User: How does this starting minibinder sit on its target, a SnoaL-like protein from Panacagrimonas perspica?

Target sequence: MSRNRETPLDKLLSAVQAGSVEGALAYLAPDARVRGSSEKQDTERPLAAFLRELIAGNPALVVRIRRSFRGGTRGVAQVTLDGLQSLPGSDAANVAGMWIDQAWVAVDRDGRIETLELHWCREQWARRREVHVHGPAAEAA

Starting design: LKKRYRIRFTPKEFDRILDRIEKRVKSKEEKELIEKARKEFKENYEEDIEEEREEEREEEREEER

In silico complex, binder last:
């Protein structure tokens, strides 16, 4: 019934699911960083800014937590982002209607997330985006 | 016909992510995390795919109204 051992990552994801910027930021360490939020793997940016953009840019966002695990100070969540209108840190302008599996990997300390890594298949993203923009004719080419 | 684009992990992709994390972990608890995640993803993959197919069928019914 009640969850007695929610991790900071679980709490963060629940706040994002609820569309609560303030709730999401409450679980961040000072200067928390996110990596892998854009199409470029090495991009790193402030986690607070990423979360504000994710929530504000996607009023219909659905975050589905498929599975969540923790060991020591590290948490891993398999999530699906659905209802996307924009993806923060992406150069792509045309993400509406996409549905993305991601692995969110966090390191926390004292109940607060210090780092977050987002893992997702950018090759599939690029290929499917091309089809989405150009339609079925692009597939035939 | 418009169809939504879905980007899914395959078992191999998820294993590769976990392998990268595994290289950085030292504690017993973190190692157990990795093994549990690997096992549960693999064991639940077919059910996850079936849930996605059901969602797609529901979406198609709504669009044809």
């Amino acid at each position: 019934m009640s969850r007695n051992r929610e991790t900071p990552l679980d709490k963060l994801l629940s706040a994002v699911q609820a569309g609560s910027v303030e709730g999401a930021l409450a679980y961040l360490a000072p200067d928390a960083r996110v990596r892998g939020s854009s199409e470029k793997q090495d991009t790193e940016r402030p986690l607070a800014a990423f979360l504000r953009e994710l929530i504000a840019g996607n009023p219909a966002l659905v975050v589905r937590i498929r599975r969540s695990f923790r060991g020591g100070t590290r948490g891993v969540a398999q999530v699906t982002l659905d209802g996307l209108q924009s993806l923060p840190g992406s150069d792509a302008a045309n993400v509406a209607g996409m549905w993305i599996d991601q692995a969110w990997v966090a390191v926390d300390r004292d109940g607060r997330i210090e780092t977050l890594e987002l893992h997702w298949c950018r090759e599939q993203w690029a290929r499917r985006r091309e089809v989405h923009v150009h339609g079925p004719a692009a597939e035939a080419a | 016909l418009k169809k939504r684009y879905r980007i899914r992990f395959t078992p191999k992709e998820f294993d590769r992510i976990l392998d990268r994390i595994e290289k950085r972990v030292k504690s017993k608890e973190e190692k157990e995390l990795i093994e549990k995640a690997r096992k549960e993803f693999k064991e639940n993959y077919e059910e996850d795919i079936e849930e996605e197919r059901e969602e797609e069928r529901e979406e198609e019914r709504e669009e044809e109204r």

Expert: All structures and outcomes here are computed predictions, untested by experiment. The binder lays a short strand and two helices against the target's sheet. Binder Tyr5 and Ile7 pair by backbone hydrogen bonds with the target strand carrying Trp99 and Asp101, and binder Phe9 follows in a loop.

The first helix brings binder Ile17 and Ile21 against target His119 and Val105. The second runs past target Phe69 and the turn around Gly71, then presents acidic side chains to target Arg64, Arg66 and Arg67.

User: Taking that as the working design, can I order the binder substitutions Ala37Arg/Asp48Glu without worrying about losing binding?

Expert: No, predicted binding drops sharply. In the second helix, binder Ala37 rests on target Phe69, and binder Asp48 forms a salt bridge with target Arg67. The candidate has no reliable placement, so its contacts are unknown. Arginine may crowd the space alanine occupies, but either substitution could be responsible.

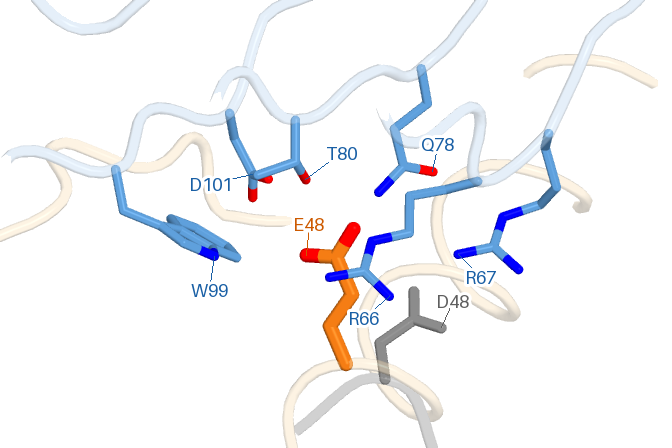
Binder Asp48Glu is overlaid on the earlier pose, with the old side chain gray, the new one orange and target residues, including Arg66 and Arg67, blue. Each close-up shows one of several predicted models, with close polar atoms joined by dashes; some don't hold up in repeat predictions, and the text doesn't count them.

User: Does the Leu33Gln candidate bind more tightly than the working design?

Expert: No, it is predicted to bind less tightly. Binder Leu33, in the second helix, nestles among target Phe69, Arg70, Gly71, Arg74 and Val76. Glutamine only grazes target Asn4 and Arg70, and binder Val25, Glu29 and Glu30 lose packing nearby. A polar amide seems a poor replacement for leucine's hydrophobic surface here.

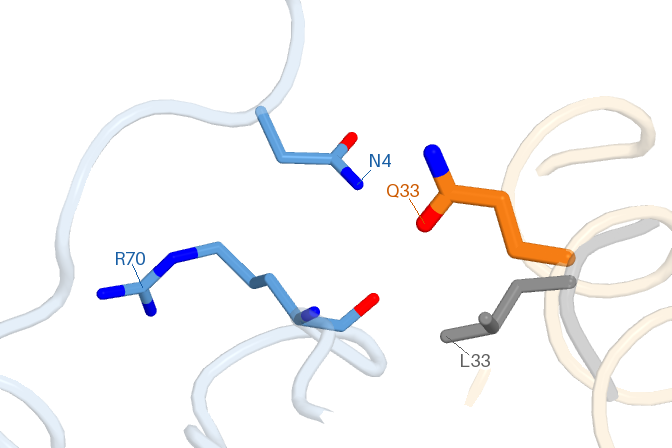
Binder Leu33Gln appears with target Asn4 and Arg70, the earlier binder superposed on the new pose.

User: In the model, does Phe41Tyr tighten or loosen the complex?

Expert: It loosens the modelled complex greatly. Binder Phe41, in the second helix, lies against target Gln78, while the tyrosine candidate cannot be placed with confidence. The only addition is a hydroxyl, which may lack room or a hydrogen-bonding partner.

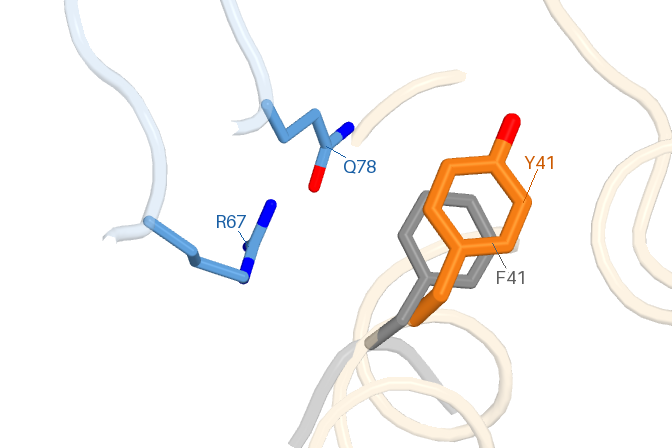
Binder Phe41Tyr is shown beside target Arg67 and Gln78.

User: Can I order Arg6Ile/Glu30Leu and expect to keep binding?

Expert: No, expect a large drop. Binder Arg6, on the strand, touches target Trp99 and has a backbone hydrogen bond with target Arg128. Binder Glu30, early in the second helix, forms a salt bridge with target Arg74. Leucine cannot supply that charge, but with no trustworthy pose and both positions changed, the cause stays open.

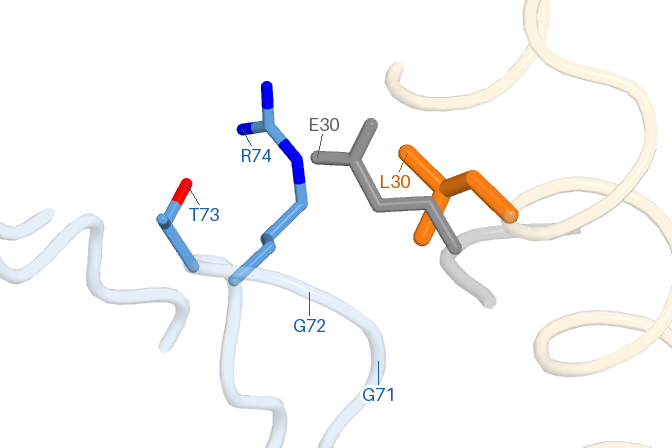
Binder Glu30Leu is overlaid on the earlier pose beside target Gly71 through Arg74.

User: Does Ile17Tyr/Glu30Gln bind more tightly than the working design?

Expert: No, far less tightly in the prediction. Binder Ile17 ordinarily meets target His119, and tyrosine may be too bulky there. Glutamine also removes the charge that pairs binder Glu30 with target Arg74. The candidate's placement is too uncertain to support one explanation over the other.

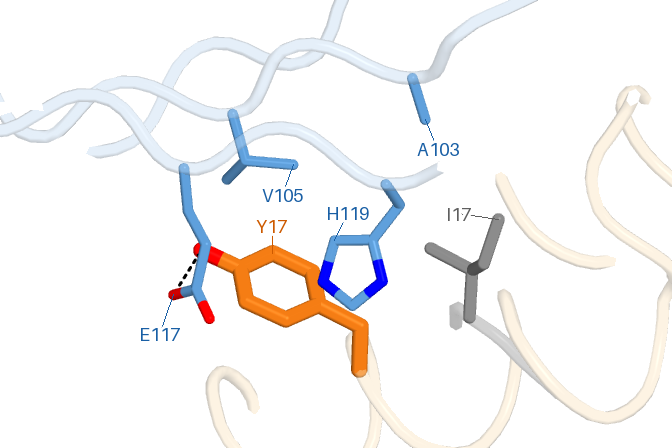
Binder Ile17Tyr is shown with target Ala103, Val105, Glu117 and His119.

User: Does Ile21Met/Leu33Phe tighten or loosen the modelled complex?

Expert: It is predicted to loosen it severely. Binder Ile21 sits on target Val105, and binder Leu33 fits beside the target's Gly71 turn. No dependable pose emerges for the candidate. Both replacements remain hydrophobic, which suggests that shape matters at one or both sites.

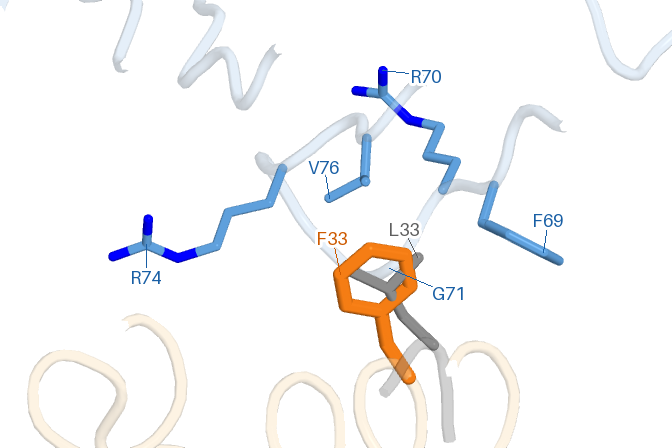
Binder Leu33Phe is shown among target Phe69, Arg70, Gly71, Arg74 and Val76.

User: Could I order Leu33Phe/Glu40Asp without losing binding?

Expert: No, computed binding drops. Binder Leu33 and Glu40 both contact target Phe69 from the second helix, and the new contacts cannot be assigned reliably. Phenylalanine at binder position 33 is again suspect, though the shorter reach of aspartate could also contribute.

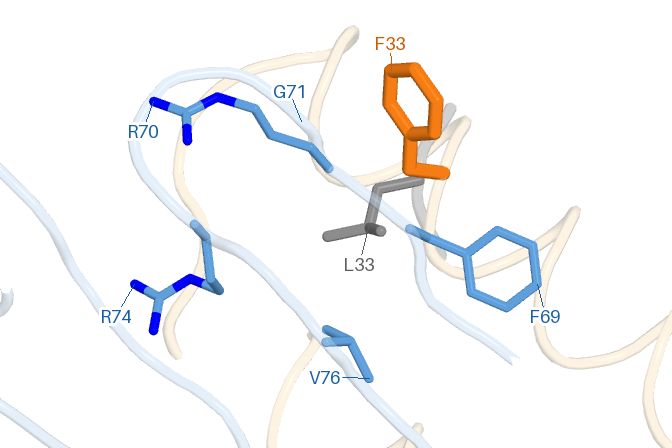
Binder Leu33Phe is shown near target Phe69, Gly71, Arg74 and Val76.

User: Does Phe9Leu bind more tightly than the working design?

Expert: Yes, it is predicted to bind more tightly, and it becomes the working design. In the binder's loop, leucine keeps the backbone hydrogen bond to target Asp101 and the packing on target Asp101, Gln102 and Ala103, while giving up target Trp120. Binder Phe14 now reaches target Ala103, and binder Ile21 reaches target Arg74. The smaller side chain may let the first helix settle closer.

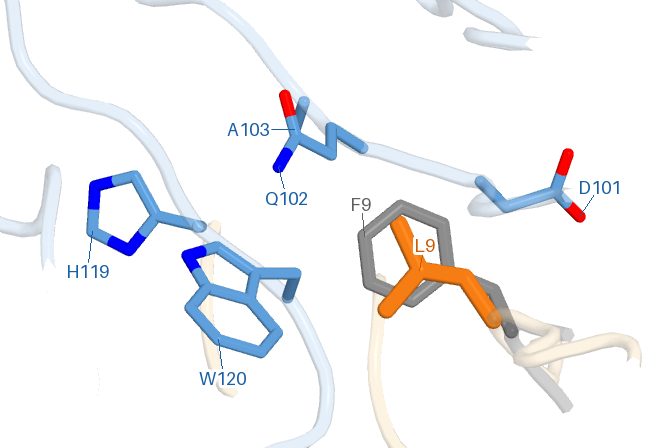
Binder Phe9Leu is shown with target Asp101, Gln102, Ala103, His119 and Trp120.

User: On that background, does Phe14Trp/Glu52Asp tighten or loosen the complex?

Expert: It tightens the modelled complex, and both substitutions join the working design. In the first helix, binder Trp14 retains contact with target Ala103 and extends its larger ring to target Val76 and Gln78.

In the second helix, binder Asp52 keeps glutamate's contact with target Trp99 and salt bridge to target Arg66. It adds a bridge to target Arg64 and no longer sits close to the negative charge of target Asp101. Fuller packing and better charge pairing are both plausible, but neither substitution is assessed alone.

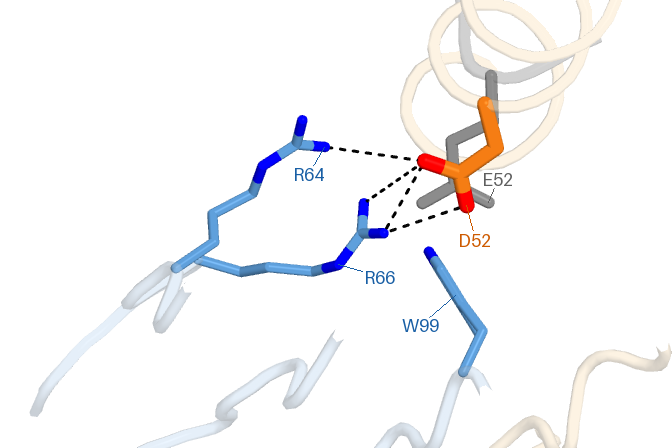
Binder Glu52Asp is shown with target Arg64, Arg66 and Trp99.

User: Can I order Lys36Phe/Asp48Glu without worrying about binding?

Expert: No, binding is expected to fall. At binder position 36, in the second helix, phenylalanine leans on target Phe69 as lysine does. Binder Asp48 by now bridges to target Arg66 and Arg67, whereas glutamate keeps only Arg67. Binder Asp52 also loses its bridge to target Arg64. The disturbed charge network may explain the loss, though the new ring could share the blame.

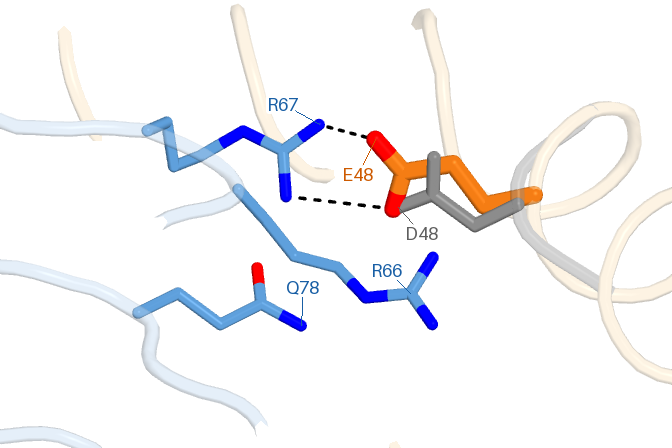
Binder Asp48Glu is shown with target Arg66, Arg67 and Gln78.

User: Does Arg6Ile alone bind more tightly than the working design?

Expert: No, about as tightly in the model, so it is not kept. Either side chain lies against target Trp99, although binder Asp52 loses its bridge to target Arg64 and binder Asp48 gains packing on target Arg66. Arginine's charge appears dispensable here. That casts suspicion on Glu30Leu in the earlier pair, but the background has changed since then.

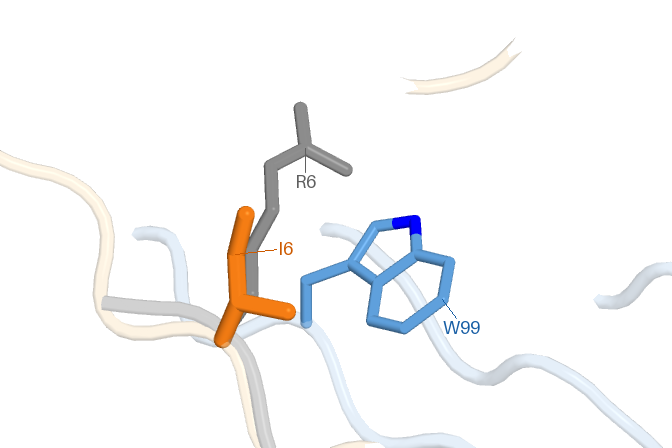
Binder Arg6Ile is shown beside target Trp99.

User: Does Leu33Trp/Asp48Trp tighten or loosen the complex?

Expert: It loosens the predicted complex. Binder Trp33 keeps most of leucine's neighbours but loses target Arg74. Binder Trp48 rests on target Arg66 without aspartate's salt bridges. Some contacts form elsewhere, while binder Ile17 and Ile21 lose target Ala103 and Arg74, respectively. Added bulk, lost charge or both could be responsible.

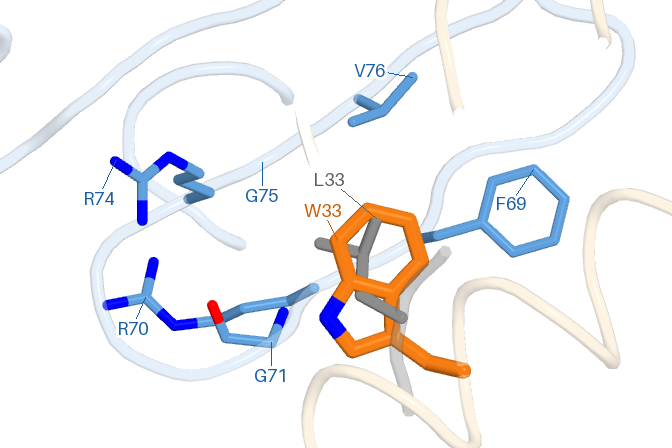
Binder Leu33Trp is shown with target Phe69 through Gly71 and Arg74 through Val76.

User: Can I order Leu33Gln on the present working design and keep binding?

Expert: No, predicted binding drops here too. Glutamine makes no lasting target contact in place of leucine's packing around the turn. Binder Trp14 and Leu18 now touch target Phe69, while binder Ile17 and Ile21 leave target Ala103 and Val105. This suggests that leucine helps position both helices.

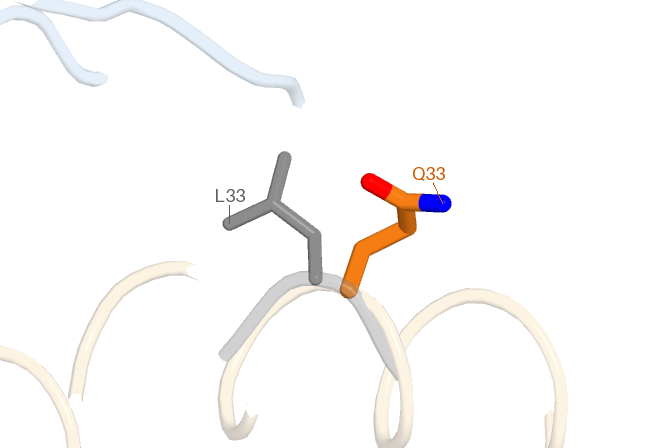
Binder Leu33Gln is shown with the earlier binder superposed on the new pose.

User: Does Ala37Trp/Glu55Leu bind more tightly than the working design?

Expert: No, it is computed to bind much less tightly. Binder Trp37 keeps alanine's contact with target Phe69 and adds target Val76. Farther along that helix, Leu55 has no stable partner, where binder Glu55 bridges to target Arg64. Binder Ile7 and Arg8 also lose packing on target Met98 and Trp99. The large ring may shift the binder, and the missing salt bridge may add to the cost.

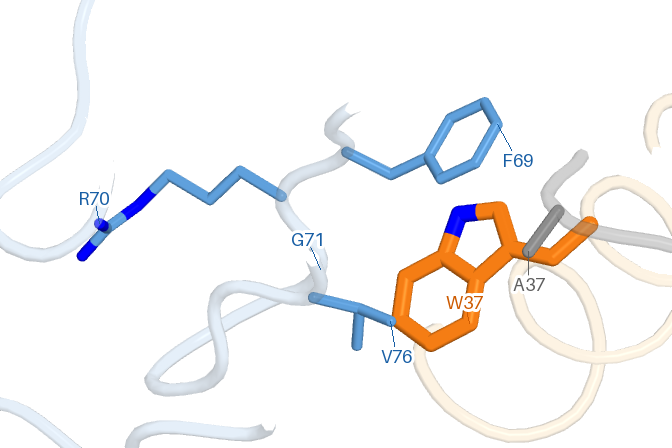
Binder Ala37Trp is shown with target Phe69, Arg70, Gly71 and Val76.

User: Does Tyr5Gly tighten or loosen the complex?

Expert: Neither; modelled binding is about the same, and the working design keeps tyrosine. Binder Tyr5 rests on target Arg128, whereas glycine makes a backbone hydrogen bond with target Trp99. Binder Asp52 loses its bridge to target Arg64. Strand pairing needs no side chain, which may be why the ring can go.

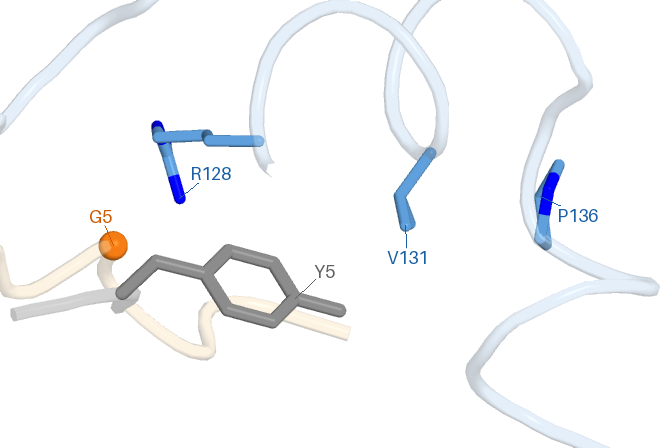
Binder Tyr5Gly is shown with target Arg128, Val131 and Pro136.

User: Can I order Arg24Gln without losing binding?

Expert: Yes, predicted binding holds roughly steady, though the substitution is not carried forward. Binder Arg24, ending the first helix, bridges to target Glu117 but also approaches the positive target Arg74. Glutamine merely brushes that arginine. Removing an attraction and a repulsion together may balance out.

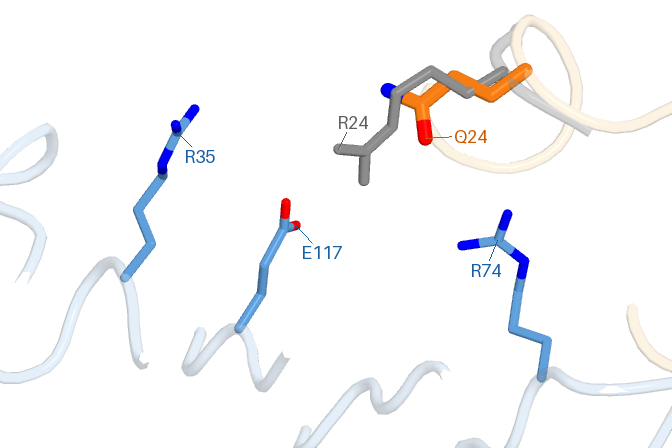
Binder Arg24Gln is shown with target Arg35, Arg74 and Glu117.

User: Does Arg24Glu/Ala37Arg bind more tightly than the working design?

Expert: No, less tightly in the model. Binder Glu24 trades the salt bridge with target Glu117 for one with target Arg74, and binder Arg37 still touches target Phe69. Packing rearranges elsewhere: binder Trp14 gains target Phe69, while binder Ile21 loses target Arg74 and Val105. Bulk at position 37 may displace the helices, but its effect cannot be separated from the charge reversal.

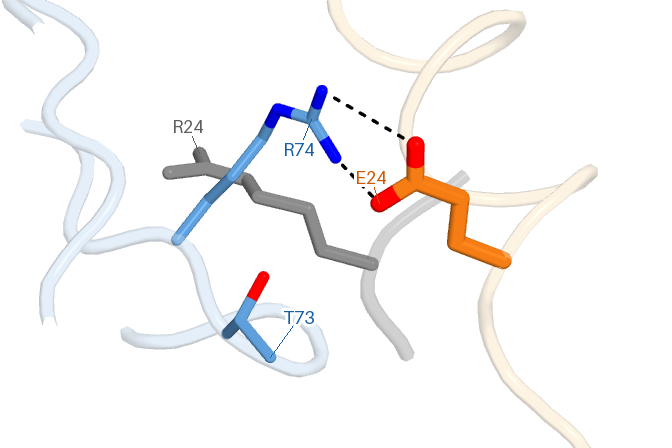
Binder Arg24Glu appears with target Thr73 and Arg74, the earlier binder superposed on the new pose.

User: Which design comes out best overall?

Expert: The one carrying Phe9Leu/Phe14Trp/Glu52Asp, which has a confidently modelled interface and far better predicted binding than the start.

Final design: LKKRYRIRLTPKEWDRILDRIEKRVKSKEEKELIEKARKEFKENYEEDIEEDREEEREEEREEER

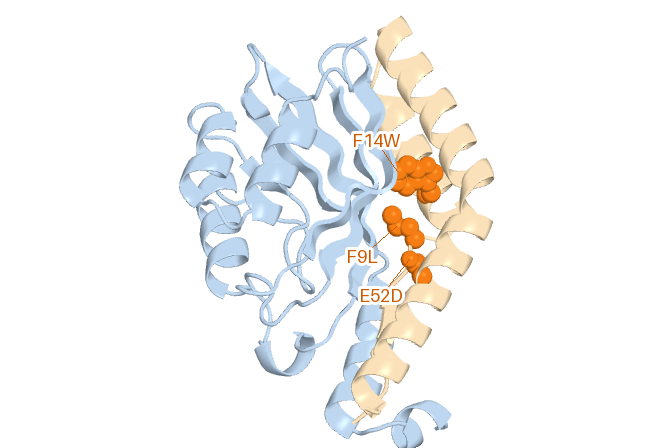
The whole final complex shows the target in pale blue and the binder in pale orange, with the Phe9Leu/Phe14Trp/Glu52Asp side chains as orange spheres.

User: What does this target want from a binder?

Expert: The predictions favor a paired strand, closely fitted hydrophobic side chains and acids facing the target's arginines. Binder Ile7 pairs with target Trp99 and Asp101. Leucine is preferred to phenylalanine at binder position 9 and to glutamine at 33, and phenylalanine to tyrosine at 41. Binder Ile17 and Ile21 cover the sheet, and Trp14 is favored together with Asp52.

Binder Asp48, Asp52 and Glu55 complement target Arg64, Arg66 and Arg67, while binder Glu30 pairs with target Arg74. Binder positions 5, 6 and 24 each tolerate the substitution made there alone.

The clearest things to avoid are a polar amide at binder position 33 and a hydroxyl at 41. With less certainty, because those substitutions come in pairs, the predictions also favor keeping binder position 37 small, keeping aromatic rings out of 17 and 33, and preserving the acids at 30, 48 and 55.